How does a binder grip the edge of a β-sheet, where backbone groups lie open to hydrogen bonding among acidic, polar and aromatic side chains? That is the problem posed by this site on a glutaredoxin family protein from Alicyclobacillus. The binder is a nanobody, numbered sequentially along its chain. Every structure and outcome here is a computed prediction, and nothing has been measured.

Target sequence: MSSNPRVVVYSSPTCSDCNAGKKFLTEHNIDYVDHDVSQQSEADALKKLTGKSIVPTFVINDKILYGFAASREEIEGLLLKSRS

Starting nanobody: QVQLQESGGGLEQAGDSLRLSCAASGLTSSDNRFGWFRQAPGKEREFVAYINIRYGIIYYTNSVKGRFTISRDNAKNTVYLQMNSLKPEDTAVYYCARRDAAGAVPYAENYNYWGQGTQVTVSS

Structure prediction before any mutation:
Amino acid sequence: MSSNPRVVVYSSPTCSDCNAGKKFLTEHNIDYVDHDVSQQSEADALKKLTGKSIVPTFVINDKILYGFAASREEIEGLLLKSRS
Amino acid sequence: QVQLQESGGGLEQAGDSLRLSCAASGLTSSDNRFGWFRQAPGKEREFVAYINIRYGIIYYTNSVKGRFTISRDNAKNTVYLQMNSLKPEDTAVYYCARRDAAGAVPYAENYNYWGQGTQVTVSS
Repeated sequence: MSSNPRVVVYSSPTCSDCNAGKKFLTEHNIDYVDHDVSQQSEADALKKLTGKSIVPTFVINDKILYGFAASREEIEGLLLKSRS
Repeated sequence: QVQLQESGGGLEQAGDSLRLSCAASGLTSSDNRFGWFRQAPGKEREFVAYINIRYGIIYYTNSVKGRFTISRDNAKNTVYLQMNSLKPEDTAVYYCARRDAAGAVPYAENYNYWGQGTQVTVSS
């Protein structure tokens, strides 16, 4: 049982949903790896990983979630239940 | 004031191992967030590894996964980077860094405290 999930985010600095997701993570004291897809190599890596170019994309303990607003309840369930 | 001092750099052959140490002194916050970065000549400083000692969270850049291990010794306030299977492309100055706040791990601008760096040179 993991009590400390790993969080990876593919994002763009100009994407408002991305920035909302990053703010959520920071406000909840969650470390994460950010891949800035304004860099072509990161955009290519996202496409290779998922077959898509959606930002934000969250990878939380190998679960892939698309969009922060769209996935907020799932993200909260994965991250906040394990960090009481 | 937090101070970081790296040691253990040197000249190695490809395939060798080397362990870097980062001694921390001064006040430590309740969250202990440390990273290793490296900078090759003519390149930007690159993220290598990260540890959050409080939560046991560890991240690596893809090029070092399976070869490098970040660890800590709380009794000595020391963070280590074990570098196995060294390659010429690992040649760089390695920096230990610490940050106070949570957030995006791989970005050097989010780290508040830096060591002076230690040179690692790997010949083929």

In the starting model, the binder's CDR3 runs along the target strand carrying Y32 and D34. CDR1 and CDR2 meet at the target's D31, and CDR2 also reaches toward the target's N-terminus. Each variant mutates the running best, which at first is the starting nanobody.

## A104F in CDR3

Imagine a binder that differs from the running best only by A104F. How would its affinity compare? It is predicted to be much lower. The binder's A104 rests against the target's Y32, between residues that hydrogen-bond to that tyrosine's backbone. With phenylalanine, no reliable binding pose emerges. A ring probably needs more room than the closely paired backbones allow.

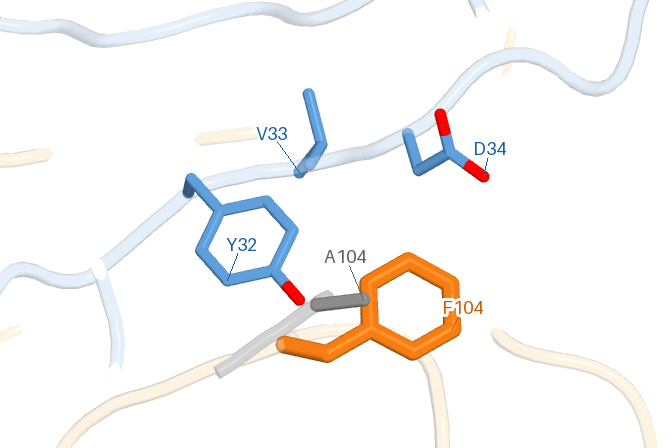
A104F beside the target's Y32, V33 and D34, with the old side chain in gray, the new one in orange and target residues in blue. The close-ups each come from a single predicted structure, whose polar contacts are dashed; some don't hold up in repeat predictions, and the text doesn't count them.

## A104M with Y107A

Judge the variant carrying both A104M and Y107A: does predicted binding drop? Yes, it drops. Methionine lengthens the side chain facing the target's Y32, while alanine removes a tyrosine that lies against the target's D34 and hydrogen-bonds to its side chain and backbone. The resulting pose is uncertain. Crowding and lost bonds are both plausible causes, and this variant cannot separate them.

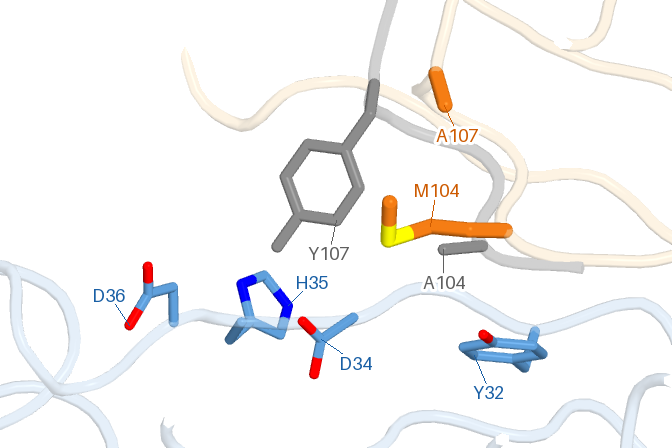
A104M and Y107A near the target's Y32, D34, H35 and D36.

## A102S in CDR3

How is predicted binding affected by A102S? Negatively. The binder's A102 tucks against the target's N29 and I30, and the serine version cannot be placed with confidence. Since serine is only a little larger, the likely cost is a hydroxyl that sheds water without finding a good partner.

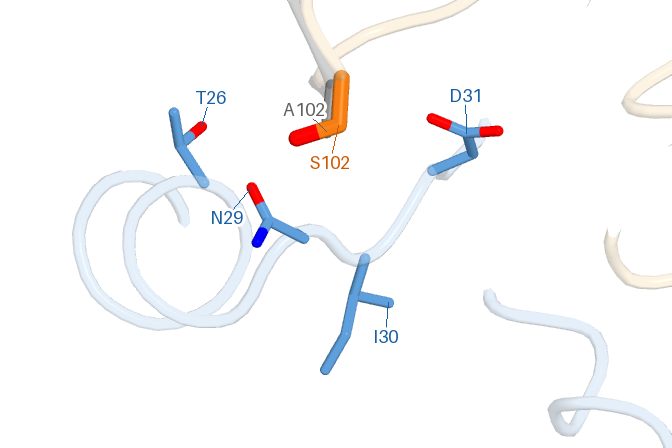
A102S with the target's T26, N29, I30 and D31.

## Y107D in CDR3

Would Y107D leave the binder holding the target any differently? Yes, more weakly, by prediction. The tyrosine's packing and hydrogen bonds with the target's D34 give way to an unreliable pose. Aspartate is probably too short to replace the ring, and it brings negative charge toward an acidic residue.

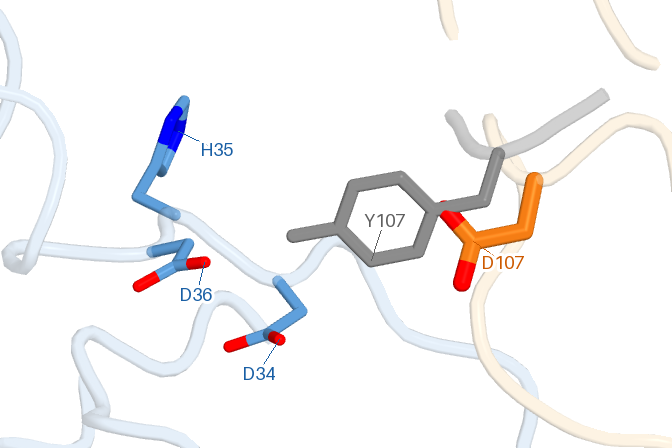
Y107D with the target's D34, H35 and D36.

## Y59K in CDR2

Does predicted binding survive Y59K intact? No, it weakens sharply. The binder's Y59 lies against the target's R6 and V33 and hydrogen-bonds to the backbone of V7. With lysine, the model finds no convincing arrangement. Losing the flat ring and its hydroxyl may be compounded by placing a positive charge near the target's R6.

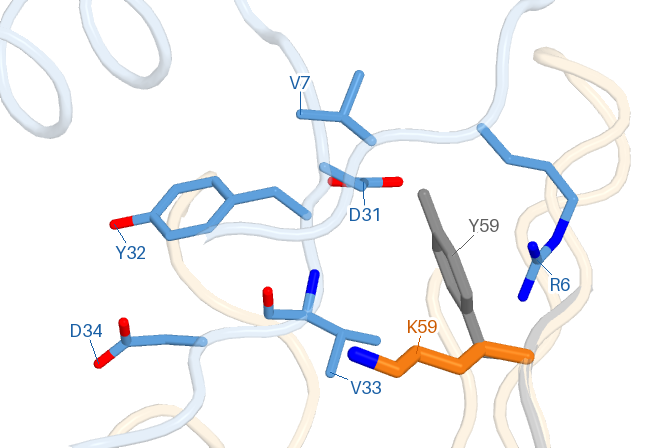
Y59K laid onto the earlier design's pose, near the target's R6, V7 and V33.

## N52R in CDR2

Suppose the only change is N52R. How would affinity compare? It is predicted to be higher. Asparagine hydrogen-bonds to the target's D31, whereas arginine forms a salt bridge with it and reaches the backbone of the target's N29. The binder's R33 and G103 also gain contacts with D31. A long, positive side chain appears well suited to this acidic spot, and N52R joins the running best.

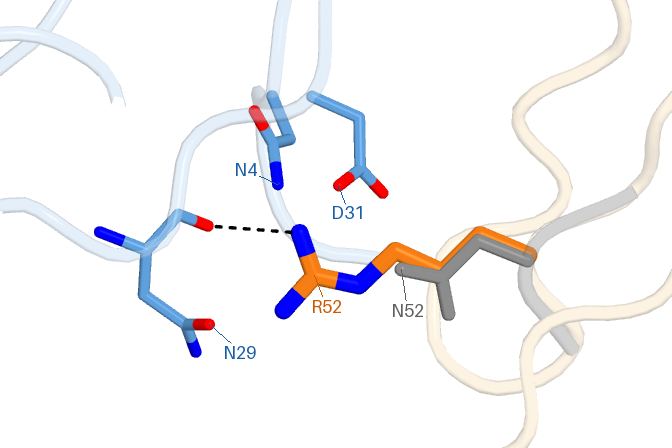
N52R with the target's N4, N29 and D31.

## A102F in CDR3

Consider the A102F variant: does predicted binding drop? Yes, steeply. Alanine sits against the target's N29 in the running best, and phenylalanine leaves no dependable pose. Taken with the serine result, this suggests that being nonpolar is not enough and that the side chain must also be small.

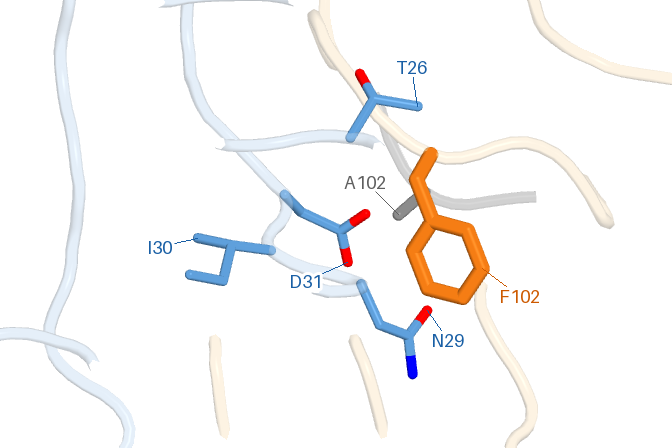
A102F laid onto the earlier design's pose, near the target's T26, N29, I30 and D31.

## R33N in CDR1

How does R33N affect predicted binding? Negatively, and by a wide margin. The binder's R33 hydrogen-bonds to the target's N29 and lies against D31, forming a salt bridge. Asparagine has neither that reach nor that charge, and the complex becomes uncertain. The new arginine at binder position 52 apparently cannot make up the loss.

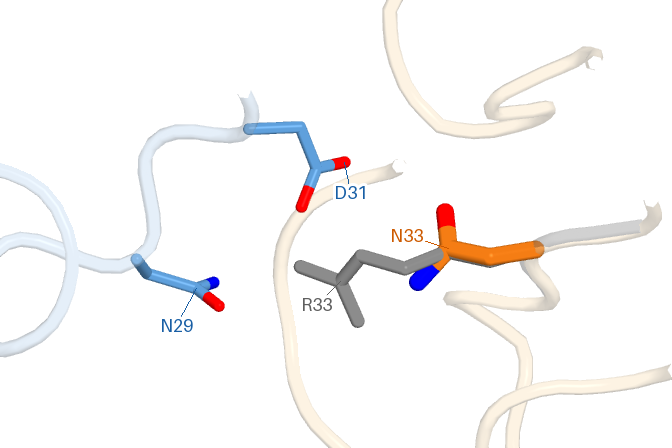
R33N laid onto the earlier design's pose, beside the target's N29 and D31.

## G103Y in CDR3

Would G103Y make the binder hold the target any differently? Yes, it is expected to bind far more weakly. The binder's G103 uses its backbone to hydrogen-bond with the target's D31 and the backbone of Y32. No trustworthy pose remains with tyrosine. Glycine probably permits a close approach or a backbone shape that a bulky residue prevents.

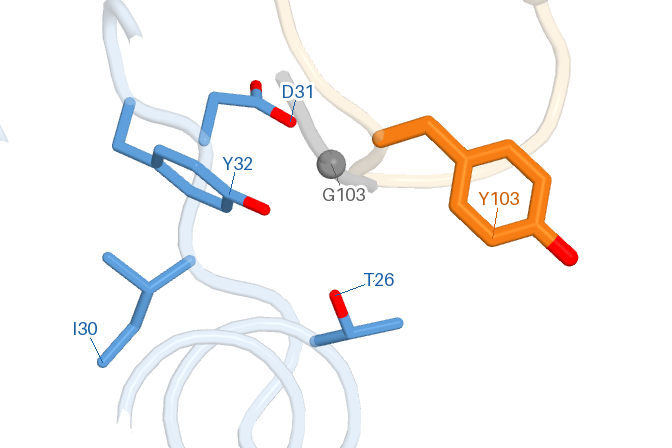
G103Y laid onto the earlier design's pose, near the target's T26, I30, D31 and Y32.

## A104Y in CDR3

Does predicted binding come through A104Y intact? No, it weakens greatly. Alanine's snug contact with the target's Y32 is again replaced by an unresolved pose. Tyrosine fares as poorly as phenylalanine despite its hydroxyl, which points to size as the shared problem.

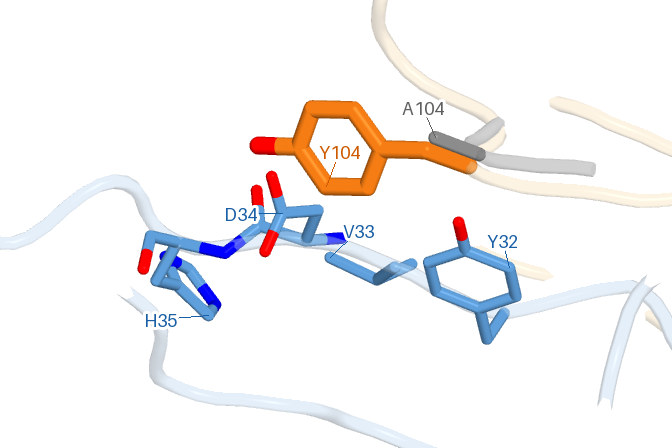
A104Y laid onto the earlier design's pose, near the target's Y32, V33, D34 and H35.

## I57L in CDR2

Picture the running best with I57L. How would its affinity compare? The prediction is higher affinity. Isoleucine touches the target's N4, while leucine touches both N4 and R6. The binder's R52 gains a hydrogen bond to N4, and its Y55 gains contact with the target's S3. Moving the branch farther from the backbone seems to fit the target's N-terminal loop better, and I57L is carried forward.

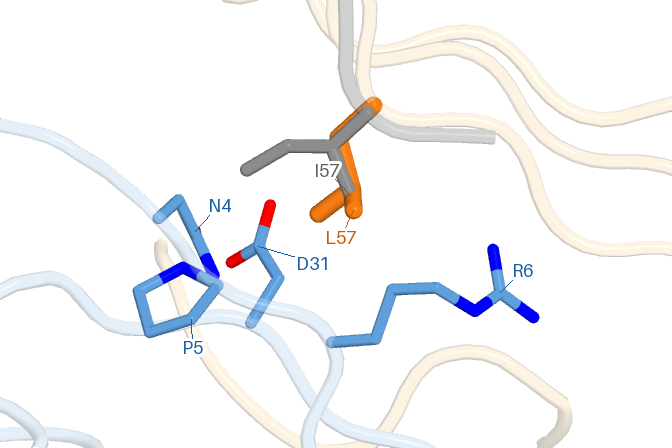
I57L with the target's N4, P5, R6 and D31.

## Y55L in CDR2

Judge the Y55L variant: does predicted binding drop? Yes, it drops. The binder's Y55 covers the target's S2, S3 and N4 and hydrogen-bonds to S2. Leucine reaches only N4, through packing and a backbone hydrogen bond. The binder's R52 also loses its bond to N4, and L57 loses touch with the target's R6. In this setting, the reduced coverage seems to go uncompensated.

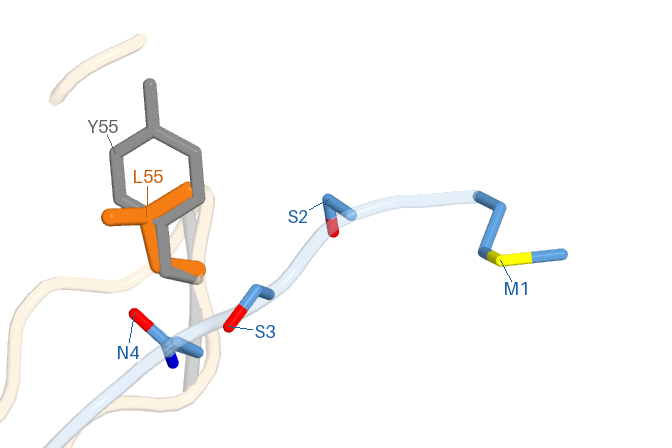
Y55L with the target's M1, S2, S3 and N4.

## Y50F with Y55L

How is predicted binding affected by Y50F and Y55L together? Positively, and both enter the running best. L55 again contacts only the target's N4. F50 keeps the ring against the target's D31 but gives up the hydrogen bond to it. Meanwhile, the binder's Y59 gains contact with the target's D31 and Y32, plus a hydrogen bond to the D31 backbone. The binder's R52 and L57 lose their contacts with N4, and G103 loses its bond to D31.

Because Y55L alone does worse on the same background, Y50F is what turns the result, although it is never tried by itself. Removing the hydroxyl may let neighbouring residues settle better around D31.

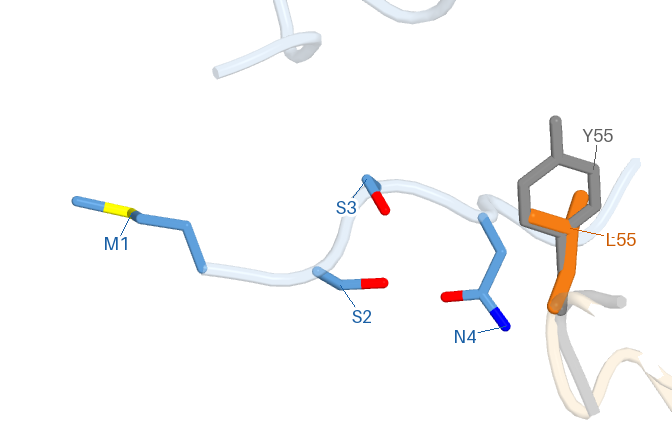
The Y55L mutation of this pair, with the target's M1, S2, S3 and N4.

## D100L in CDR3

Would D100L change how the binder holds the target? No, predicted binding is essentially the same. Neither aspartate nor leucine makes a lasting contact with the target, which probably explains why such a large chemical change matters so little. The running best keeps D100.

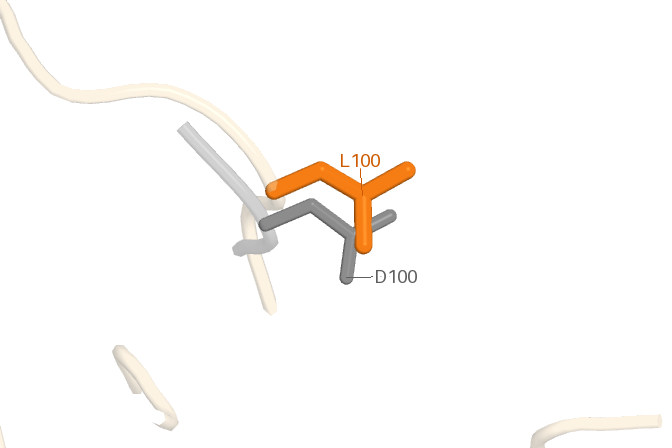
D100L, with no target residue close enough to be drawn.

## P106G in CDR3

Does predicted binding survive P106G intact? Yes, and it improves, so the mutation is kept. Proline only grazes the target's Y32, V33 and D34, and glycine makes no persistent contact. The binder's Y107 even loses its hydrogen bond to the D34 backbone. The contacts do not explain this gain, though freeing the loop from proline's rigid ring might help.

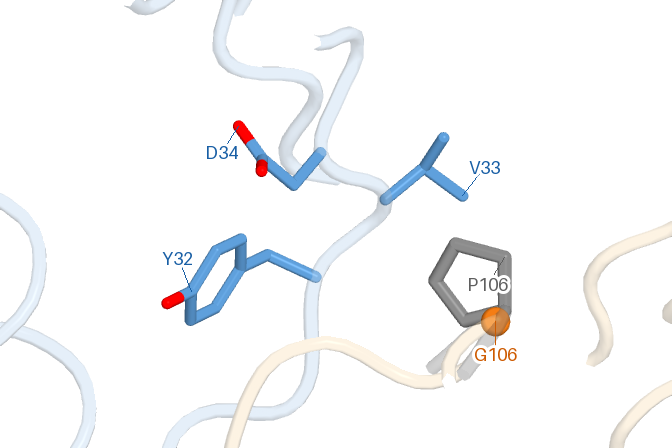
P106G near the target's Y32, V33 and D34.

## R52Y in CDR2

Imagine the running best altered only by R52Y. How would its affinity compare? It is computed to be lower. Arginine's salt bridge with the target's D31 and hydrogen bond to the N29 backbone disappear, and tyrosine merely brushes D31. The binder's G103 regains its bond to D31, but that does not suffice. Arginine now outperforms both asparagine and tyrosine here, suggesting that charge and reach matter more than bulk.

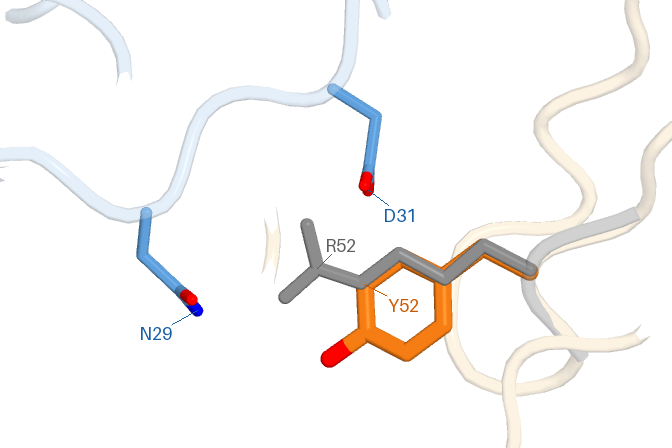
R52Y with the target's N29 and D31.

## G103S in CDR3

Take the G103S variant: does predicted binding drop? Yes, it drops. Serine preserves the backbone pairing with the target's Y32, but contacts around the target's D31 shift: the binder's R99 gains a salt bridge, A102 moves into contact and Y59 loses its packing. These changes do not clearly account for the loss. Alongside G103Y, the result suggests that even a small side chain disturbs the loop's fit.

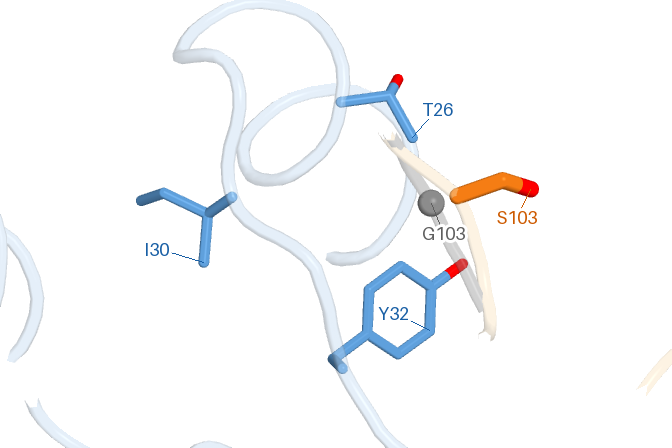
G103S with the target's T26, I30 and Y32.

## A102R in CDR3

How does predicted binding respond to A102R? Negatively. Alanine touches the target's N29 and I30, while arginine hydrogen-bonds to and lies against N29 but leaves I30. The binder's L57 picks up contact with the target's D31, yet G103 loses its backbone pairing with the target's Y32. The long side chain may gain its bond at the cost of pulling the loop out of line.

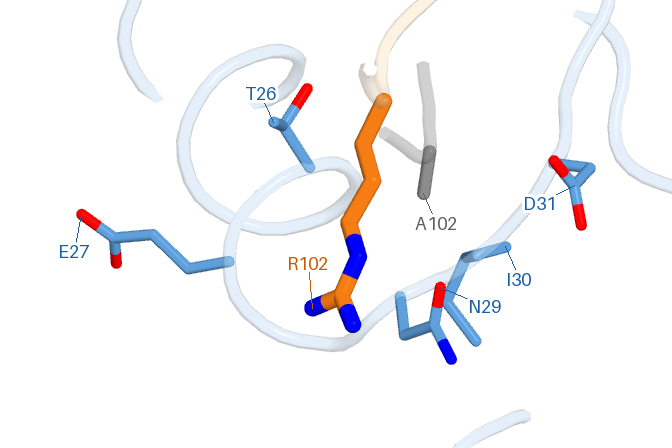
A102R with the target's T26, E27, N29, I30 and D31.

## R33Q in CDR1

Would R33Q leave the binder holding the target any differently? Yes, far more weakly in the prediction. Arginine's hydrogen bond to the target's N29 and salt bridge with D31 give way to a complex with no settled pose. Glutamine is longer than asparagine but also does very poorly, which implicates the loss of the charged guanidinium group.

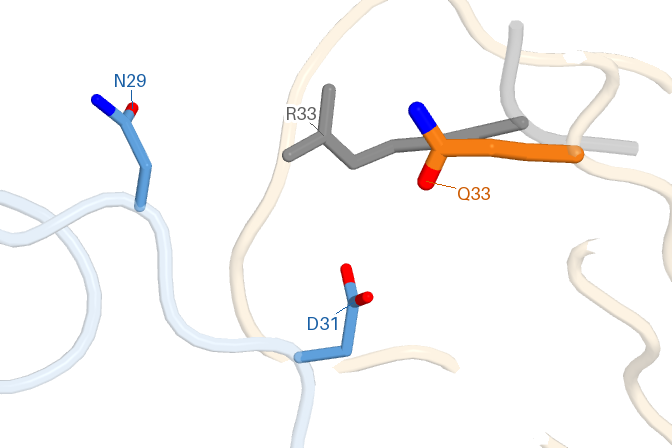
R33Q laid onto the earlier design's pose, beside the target's N29 and D31.

## What this target wants from a binder

The best design overall carries Y50F, N52R, Y55L, I57L and P106G. It is predicted to bind far better than the starting nanobody, and its interface is modelled with confidence.

Final nanobody: QVQLQESGGGLEQAGDSLRLSCAASGLTSSDNRFGWFRQAPGKEREFVAFIRIRLGLIYYTNSVKGRFTISRDNAKNTVYLQMNSLKPEDTAVYYCARRDAAGAVGYAENYNYWGQGTQVTVSS

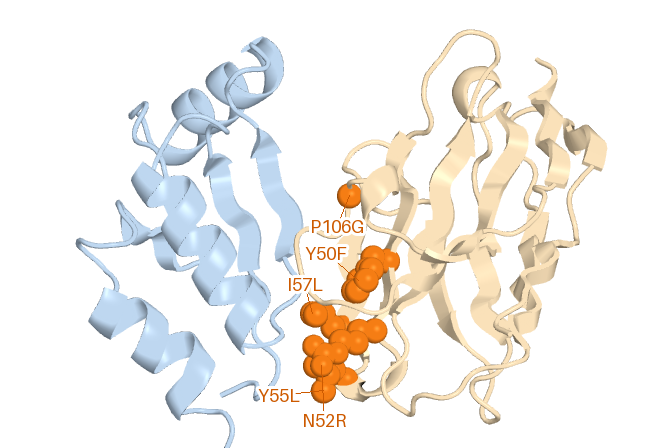
The whole final complex, with the target in pale blue, the binder in pale orange and side chains that differ from the start as orange spheres.

The predictions favor arginines at binder positions 33 and 52, each forming a salt bridge with the target's D31 and reaching N29. Neutral residues do worse at both. They also favor tyrosine at binder position 59, across the target's R6, V7 and D31 to V33, and at 107, against the target's D34. Lysine at 59 and aspartate at 107 are changes to avoid.

Along the target's strand edge, the predictions favor a compact CDR3. The binder's A102, G103 and A104 stay small while G103 and V105 pair with the backbone of the target's Y32. Aromatic rings at 102 to 104 are strongly disfavored, and even serine is costly at 102 or 103. Glycine is preferred to proline at 106, while position 100 makes little difference in the one variant tried.

In CDR2, leucine is favored over isoleucine at 57, and leucine at 55 is favored only in company with F50. An added hydrogen bond or salt bridge does not by itself improve predicted binding: the favored designs match the charge of the target's D31 while keeping CDR3 close against the strand.